# Reading a nanobody interface with a Prevotella phosphohydrolase

The target is a metal-dependent phosphohydrolase from Prevotella, or possibly one domain of it: MINLNELREKATQIAIKVHKGQVDKGGHDYIYHPLRVEAKSNSFEEKIVALLHDTVEDGGIAAEYLLMLGFPQNIVNTVLAVSRREEEDYFDFIQRCKENPIGRVVKICDLEDNMDITRLNELTEKDIN

The binder starts as this nanobody: QVQLVESGGGLVQPGGSLRLSCAASGFTLEDSYMTWVRQAPGKGPEWIADILLIVPVYRDDSTKGRFTISRDNAKNTLYLQMTSLKPEDTALYYCTARTGIFNPEEELRKYRGPGTQVTVSS

Predicted starting complex, target first:
């Protein structure tokens, strides 16, 4: 039986590889976003999806390769569910995330991290004083 | 030209140890999804373990804790360290590689070595 923590470690290294050289809006390495999202989540399945949630959308790895690399179907389905499709209405995308129990948690954590980055930038400006 | 060549098999007594090697040429093992698989006569293939980047994943409960997958990127070689060998471990052992995973311009390809026989006497 596959150990989910071993898969989480594999997902971490995939995310590091895929996001190498990418930066966030604040100019920091993008990899820290999925790492922070993963830290906000609880189950190993949620953590794996959190680590991988931007890898398919950003075109770094094809979703079907995740099955070949040994990730369970439910995890692959969830990564697909939380990956926004071309020309997809944003509210339809959010509804799809809500309907997936694992994807719902990951998307909430994702939104919280995006809000934290915005507040952190604002606090940095205030802290200059 | 891609090639996988296994070595290190042979006859060993129960309780013994062996280290299998899978030498890769024609591609970089570091960015490849590598597996060890075994197949005994009259049985289907059994996936023992895989490794991607630096992370091993063990797939077979009967060998977990006794078999360790590893690699040496400088030698472009995959290893399977086997300990506490049992007669039921007798099989043809082979490695596989999937390449092109992280390069969208490269076609995904699968390779398999001819295997090395491990026989544990009973």
């Amino acid at each position: 039986m596959i150990n989910l923590n071993e898969l989480r470690e594999k997902a971490t290294q995939i995310a590091i590889k895929v996001h190498k050289g990418q930066v966030d809006k604040g100019g920091h390495d993008y990899i820290y976003h999925p790492l922070r999202v993963e830290a906000k989540s609880n189950s190993f399945e949620e953590k794996i999806v959190a680590l991988l949630h931007d890898t398919v959308e950003d075109g770094g790895i094809a979703a079907e390769y995740l099955l070949m690399l040994g990730f369970p179907q439910n995890i692959v389905n969830t990564v697909l569910a939380v990956s926004r499709r071309e020309e997809e209405d944003y509210f339809d995308f959010i509804q799809r995330c809500k309907e997936n129990p694992i994807g719902r948690v990951v998307k909430i954590c994702d939104l919280e991290d995006n809000m934290d980055i915005t507040r952190l930038n604002e606090l940095t400006e205030k802290d200059i004083n | 030209q891609v090639q996988l060549v296994e070595s290190g098999g042979g006859l060993v007594q129960p309780g013994g140890s062996l280290r299998l090697s899978c030498a890769a040429s024609g591609f970089t093992l570091e960015d490849s999804y590598m597996t060890w698989v075994r197949q005994a006569p009259g049985k289907g293939p059994e996936w023992i373990a895989d490794i991607l980047l630096i992370v091993p994943v063990y797939r077979d409960d009967s060998t977990k804790g006794r078999f360790t997958i590893s690699r040496d990127n400088a030698k472009n070689t995959l290893y399977l360290q086997m300990t506490s060998l049992k007669p039921e471990d007798t099989a043809l052992y082979y490695c596989t590689a999937r390449t092109g995973i992280f390069n969208p311009e490269e076609e995904l390809r699968k390779y398999r070595g001819p295997g090395t026989q491990v026989t544990v006497s009973s």

The site is largely helical and joins two stretches of the target. One runs from Met1 to Val18 and mixes charged residues, including Glu6, Lys10 and Lys17, with nonpolar ones. The other supplies hydrophobic Ile61, Tyr65, Met68 and Leu69. Of the nanobody's binding loops, CDR2 lies mainly along the first stretch, CDR3 mainly along the second, and CDR1 reaches both. Numbering is sequential along each chain and follows no antibody scheme.

All structures and binding outcomes here are predictions, untested by experiment. Each mutant is made from the best design so far, called the template, and compared with it.

## CDR3 and CDR2 against the target's helices

What happens when Gly100Arg adds a long, charged side chain to CDR3, where glycine has no lasting contact with the target? Computed binding goes down sharply, and the mutant cannot be placed reliably on the target. The loop may need glycine's backbone freedom, or may lack room for arginine.

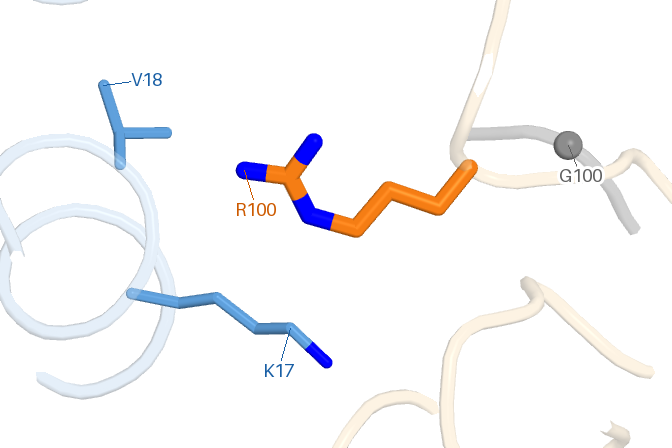
Gly100Arg is shown near target Lys17 and Val18, with the old residue in gray, the new one in orange and the target's residues in blue. Here and below, any dashes link polar atoms that lie close in one sampled model; the discussion ignores those that don't recur across predictions.

Binder Leu108 rests against target Tyr65 and Met68, so how does the aromatic substitution Leu108Tyr fare? It gives a poorer predicted binder, with no dependable bound arrangement. A rigid ring tipped with a hydroxyl probably fits this patch less well than leucine does.

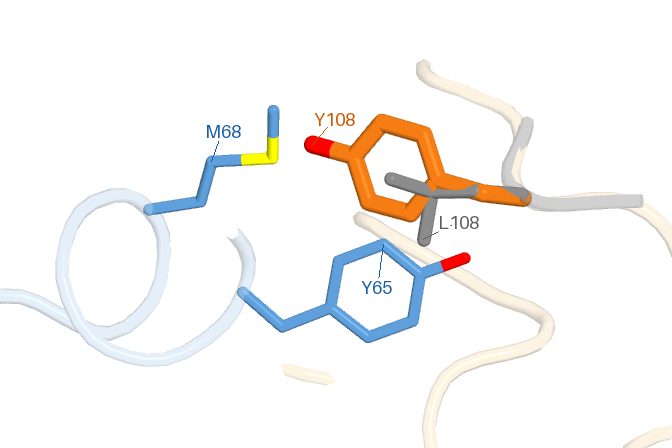
Leu108Tyr is shown with target Tyr65 and Met68.

Does Tyr58Trp matter, given that this CDR2 tyrosine uses its backbone to hydrogen-bond with target Glu6? The mutant is predicted to bind more weakly, and its position on the target is uncertain. The backbone bond does not explain this, since tryptophan offers the same backbone atoms.

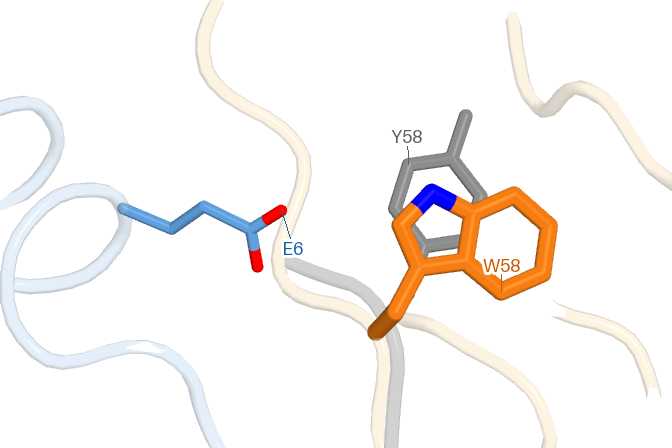
Tyr58Trp is laid onto the template's pose beside target Glu6.

Binder Leu53 lies against target Gln13 and Lys17. What follows from Leu53Ile, which only rearranges the side chain's atoms? Predicted binding falls steeply, and no convincing complex emerges. Isoleucine branches closer to the backbone, which may disturb the loop or its fit against the helix.

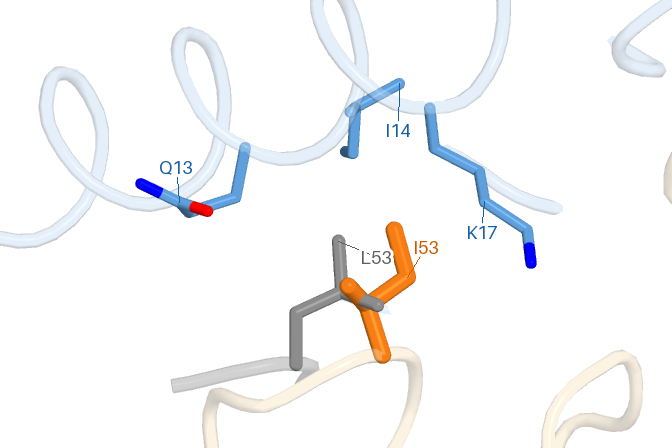
Leu53Ile appears with target Gln13, Ile14 and Lys17.

And what of Ile101Val, which trims a carbon from the CDR3 residue touching target Ile61 and Leu69? The substitution is predicted to be very harmful. The model settles on no clear placement, perhaps because valine cannot reach far enough into the hydrophobic patch. The starting design is still the template.

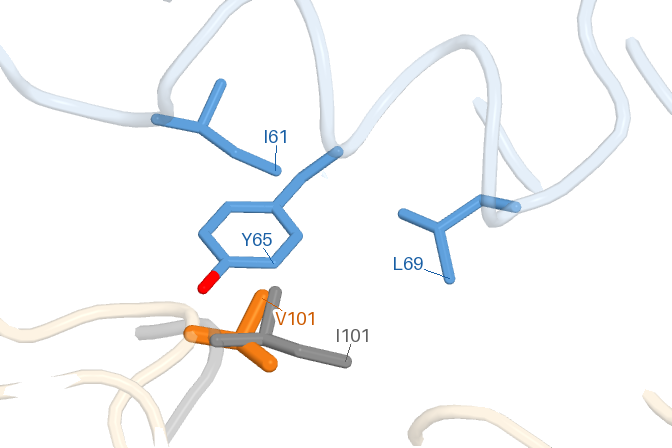
Ile101Val is drawn with target Ile61, Tyr65 and Leu69.

## Around the target's Met68, Leu69 and Lys10

Binder Arg98 leans on target Met68. How does the interface respond when Arg98Leu removes its charge? Computed binding goes up, and this mutant becomes the template. Leu98 keeps the Met68 contact. Elsewhere, binder Tyr33 gains a hydrogen bond to the backbone of target Leu69 and binder Leu53 reaches target Ile14, while binder Ile54 leaves target Gln13. The benefit may come from these surrounding adjustments more than from leucine's own contact.

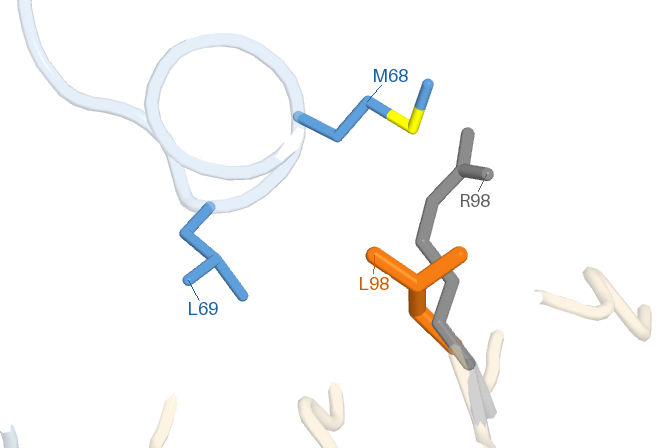
Arg98Leu is shown beside target Met68 and Leu69.

Binder Arg59 touches target Gly70 and hydrogen-bonds to its backbone, while sitting close to the positive charge of target Lys10. What does shortening it through Arg59Ser do? The mutant is predicted to bind much more tightly and takes over as the template, with Leu98 retained.

Ser59 only grazes target Met1 and Ile2, but binder Trp47, Ile54 and Val57 pick up packing against target Ile2, Gln13 and Lys10, respectively. The newly gained Tyr33 and Leu53 contacts disappear, as does a hydrogen bond from binder Asp61 to the backbone of target Met1. Relief of charge repulsion, and perhaps of crowding, plausibly outweighs the lost hydrogen bonds.

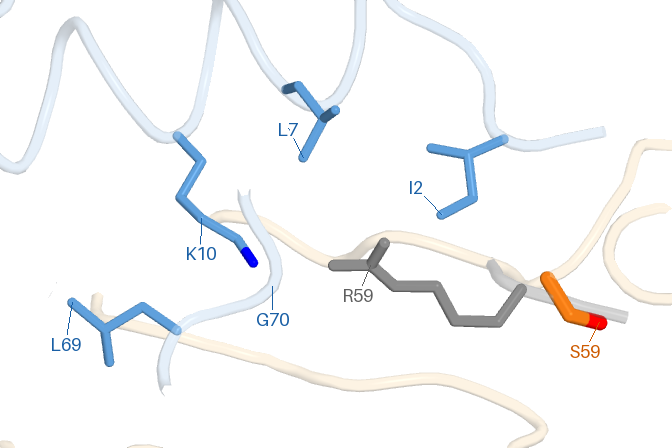
Arg59Ser appears among target Ile2, Leu7, Lys10, Leu69 and Gly70.

Binder Leu52 sits among target Lys10, Ile14 and Leu69. How does a larger hydrophobic residue, introduced by Leu52Phe, compare? It is inferior by the computed score. Phe52 keeps Ile14 and Leu69 but loses Lys10. Binder Ile101 trades target Leu69 for Ile61, binder Asp60 leaves target Met1, and binder Leu53 gains target Ile14. The ring seems to be accommodated only by shifting the packing around it.

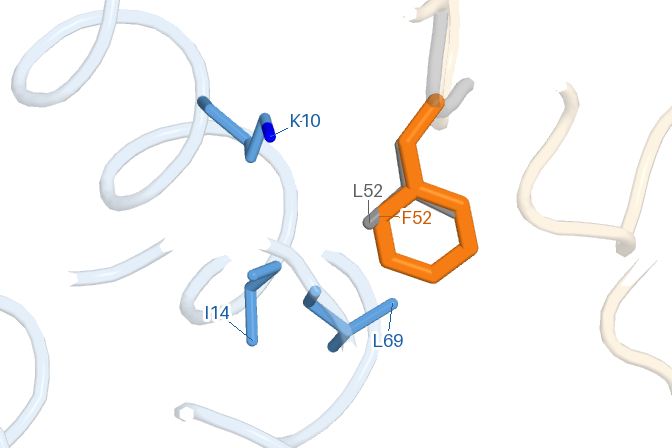
Leu52Phe is shown with target Lys10, Ile14 and Leu69.

What if Leu52Asp instead replaces that leucine with a negative charge next to target Lys10? Computed binding drops a long way, leaving no trustworthy model of the complex. Lys10 already has a salt-bridge partner in binder Asp50, and placing a carboxylate against target Ile14 and Leu69 is probably costly.

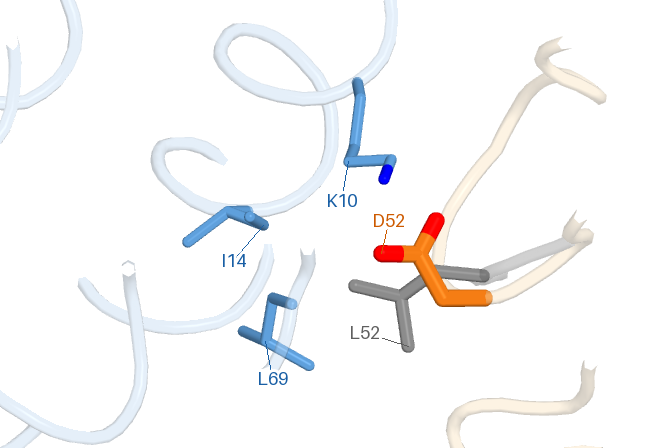
Leu52Asp is overlaid on the template's pose with target Lys10, Ile14 and Leu69.

## Along the target's first helix and N-terminus

Binder Phe102 nestles against target Lys17, Val18 and Ile61. What difference does the added hydroxyl of Phe102Tyr make? The result is a far poorer predicted binder whose placement is unresolved. A likely reason is that the polar tip enters largely nonpolar surroundings without a suitable hydrogen-bond partner.

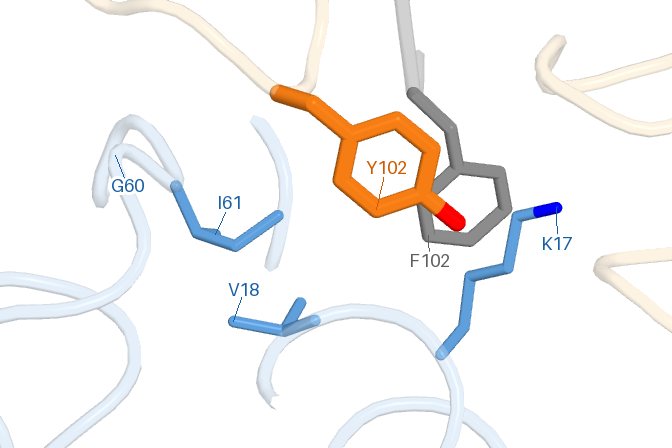
Phe102Tyr is drawn with target Lys17, Val18, Gly60 and Ile61.

Binder Ser59 just brushes target Met1 and Ile2, so what happens when Ser59Gly removes its side chain? The mutant is predicted to bind far more weakly. Gly59 holds no persistent contact, and binder Asp60 loses target Met1. These small losses hardly account for so large an effect, though glycine may make this stretch of backbone too flexible.

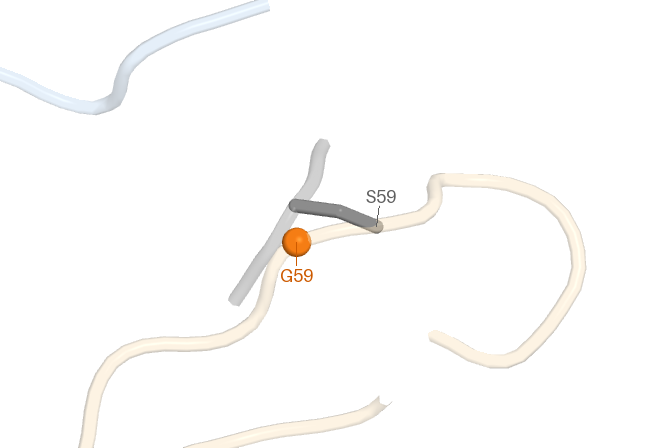
Ser59Gly is shown with no target residue near enough to draw.

Binder Ile54 contacts target Gln13. How does the polar substitution Ile54Gln turn out? It is predicted to be helpful and joins Leu98 and Ser59 in the template. Gln54 has no stable target contact, while neighbouring Leu53 regains target Ile14. Glutamine may be more comfortable facing water, leaving its neighbour free to settle against the helix.

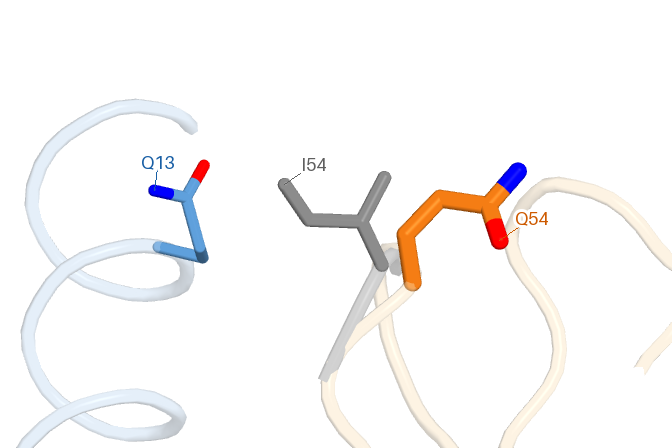
Ile54Gln appears beside target Gln13.

## Across the CDR3 and CDR2 surfaces

With binder Leu98 resting on target Met68, what does restoring arginine through Leu98Arg do in the present template? Computed binding stays about level, and the template keeps leucine. Arginine also contacts Met68, presumably through the hydrocarbon part of its side chain. Leucine's earlier advantage therefore seems to depend on the rest of the design, which has since changed at positions 59 and 54.

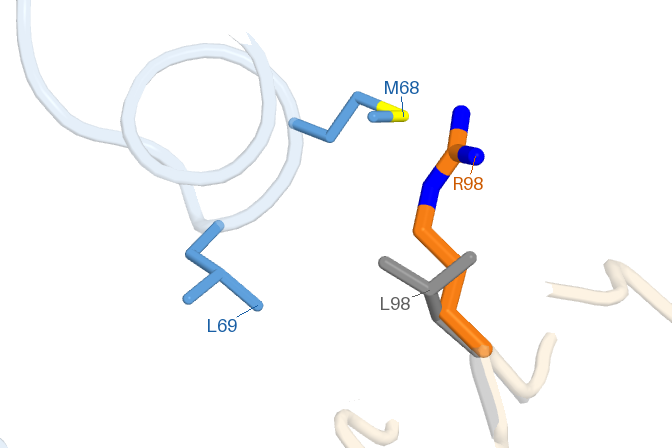
Leu98Arg is shown with target Met68 and Leu69.

Binder Val57 fits among target Ile2, Glu6, Leu7 and Lys10. What comes of Val57Thr, which keeps the shape but exchanges a methyl for a hydroxyl? Predicted binding goes down. Thr57 hydrogen-bonds to Lys10 but gives up valine's packing, which suggests that nonpolar contact is worth more here than the new bond.

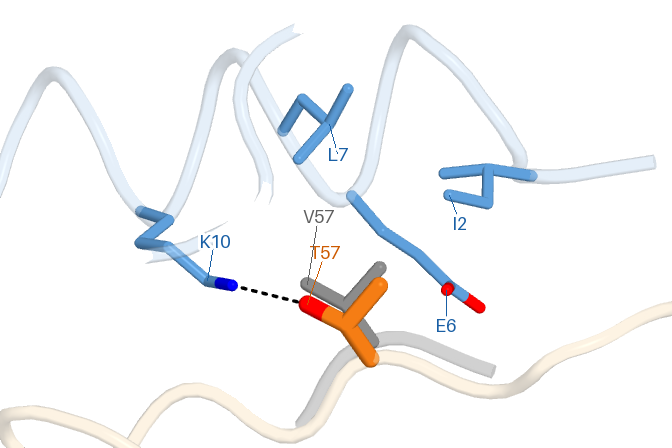
Val57Thr is drawn among target Ile2, Glu6, Leu7 and Lys10.

Nearby, binder Val55 lies against target Glu9, Lys10 and Gln13. How is the bigger side chain of Val55Tyr received? This mutant is far inferior by the computed score, and its bound position cannot be established. Tyrosine is probably too bulky for a spot where the loop runs close to the helix.

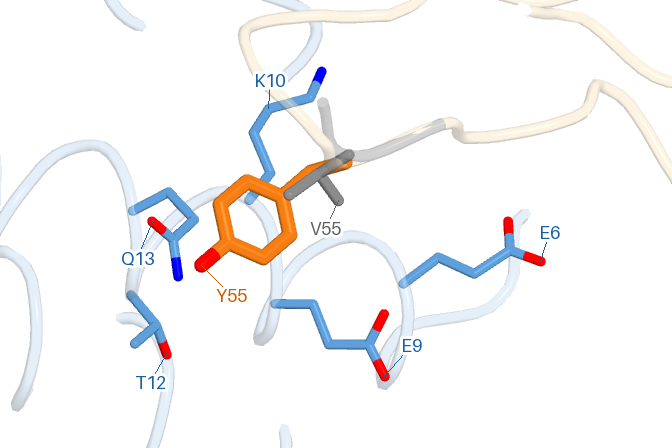
Val55Tyr is laid onto the template's pose with target Glu6, Glu9, Lys10, Thr12 and Gln13.

Does reversing a charge with Glu105Arg matter at a CDR3 position that has no regular contact with the target? The substitution is predicted to be harmless, but it brings no clear gain and is not kept. Arg105 also stays clear of the target, so either charge probably faces solvent.

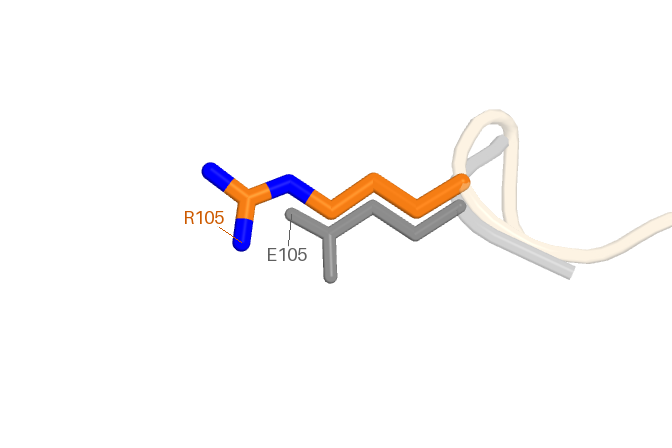
Glu105Arg is shown without target residues, as none lies close enough.

What does Phe102Trp do to the binder, putting a double ring where phenylalanine meets target Lys17, Val18 and Ile61? Computed binding is little changed, and phenylalanine stays in the template. Trp102 keeps Lys17 and Ile61 but not Val18, and binder Asp31 loses its salt bridge to Lys17. The broader ring may offset those losses. Its acceptance also suggests that tyrosine's difficulty lies in the hydroxyl more than in overall size.

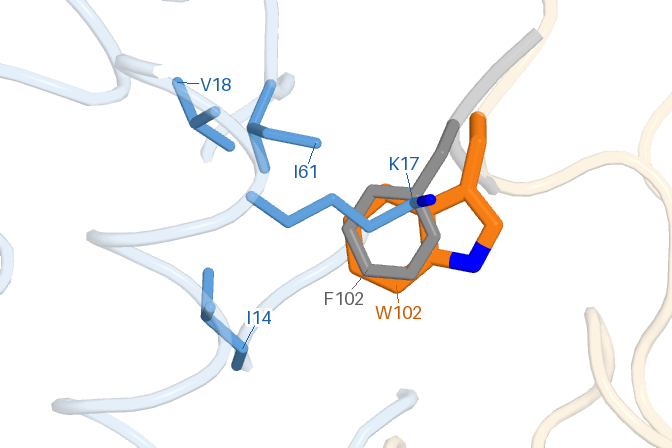
Phe102Trp appears with target Ile14, Lys17, Val18 and Ile61.

## The interface as a whole

The best design overall carries Ile54Gln, Arg59Ser and Arg98Leu: QVQLVESGGGLVQPGGSLRLSCAASGFTLEDSYMTWVRQAPGKGPEWIADILLQVPVYSDDSTKGRFTISRDNAKNTLYLQMTSLKPEDTALYYCTALTGIFNPEEELRKYRGPGTQVTVSS

It is a far better predicted binder than the starting nanobody, and its interface is modelled with confidence.

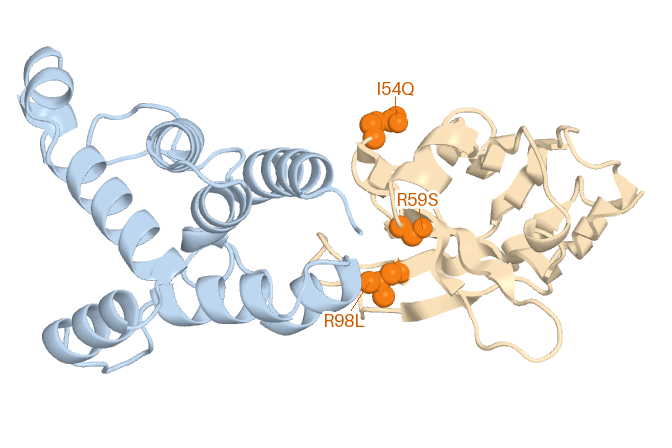
The whole final complex is shown with the target in pale blue, the binder in pale orange and the side chains that differ from the start as orange spheres.

Against this target, the predictions favor closely fitted nonpolar side chains. In CDR2, that means leucines at 52 and 53 and valines at 55 and 57, lining the target's first helix. In CDR3, it means isoleucine at 101 on target Leu69, leucine at 108 on target Tyr65 and Met68, and phenylalanine or tryptophan at 102 beside target Lys17 and Ile61. Binder Tyr33 and Trp47 add packing on target Leu69 and Ile2.

Polar contacts complete the modelled interface. Binder Asp31, Asp50 and Lys64 form salt bridges with target Lys17, Lys10 and Glu6, respectively, although no substitution tests them directly. Tyrosine is favored at binder position 58 and serine at 59, where their backbones hydrogen-bond to target Glu6 and Ile2. Glutamine suits position 54, while in the final setting 98 accepts leucine or arginine and 105 accepts either charge.

The predictions argue against larger rings at binder positions 52, 55, 58 and 108, a negative charge at 52, and hydroxyls at 57 and 102. They also disfavor arginine or glycine at 59 and arginine in place of Gly100. Even seemingly conservative changes, such as moving the branch at 53 or removing a carbon at 101, carry a large predicted cost.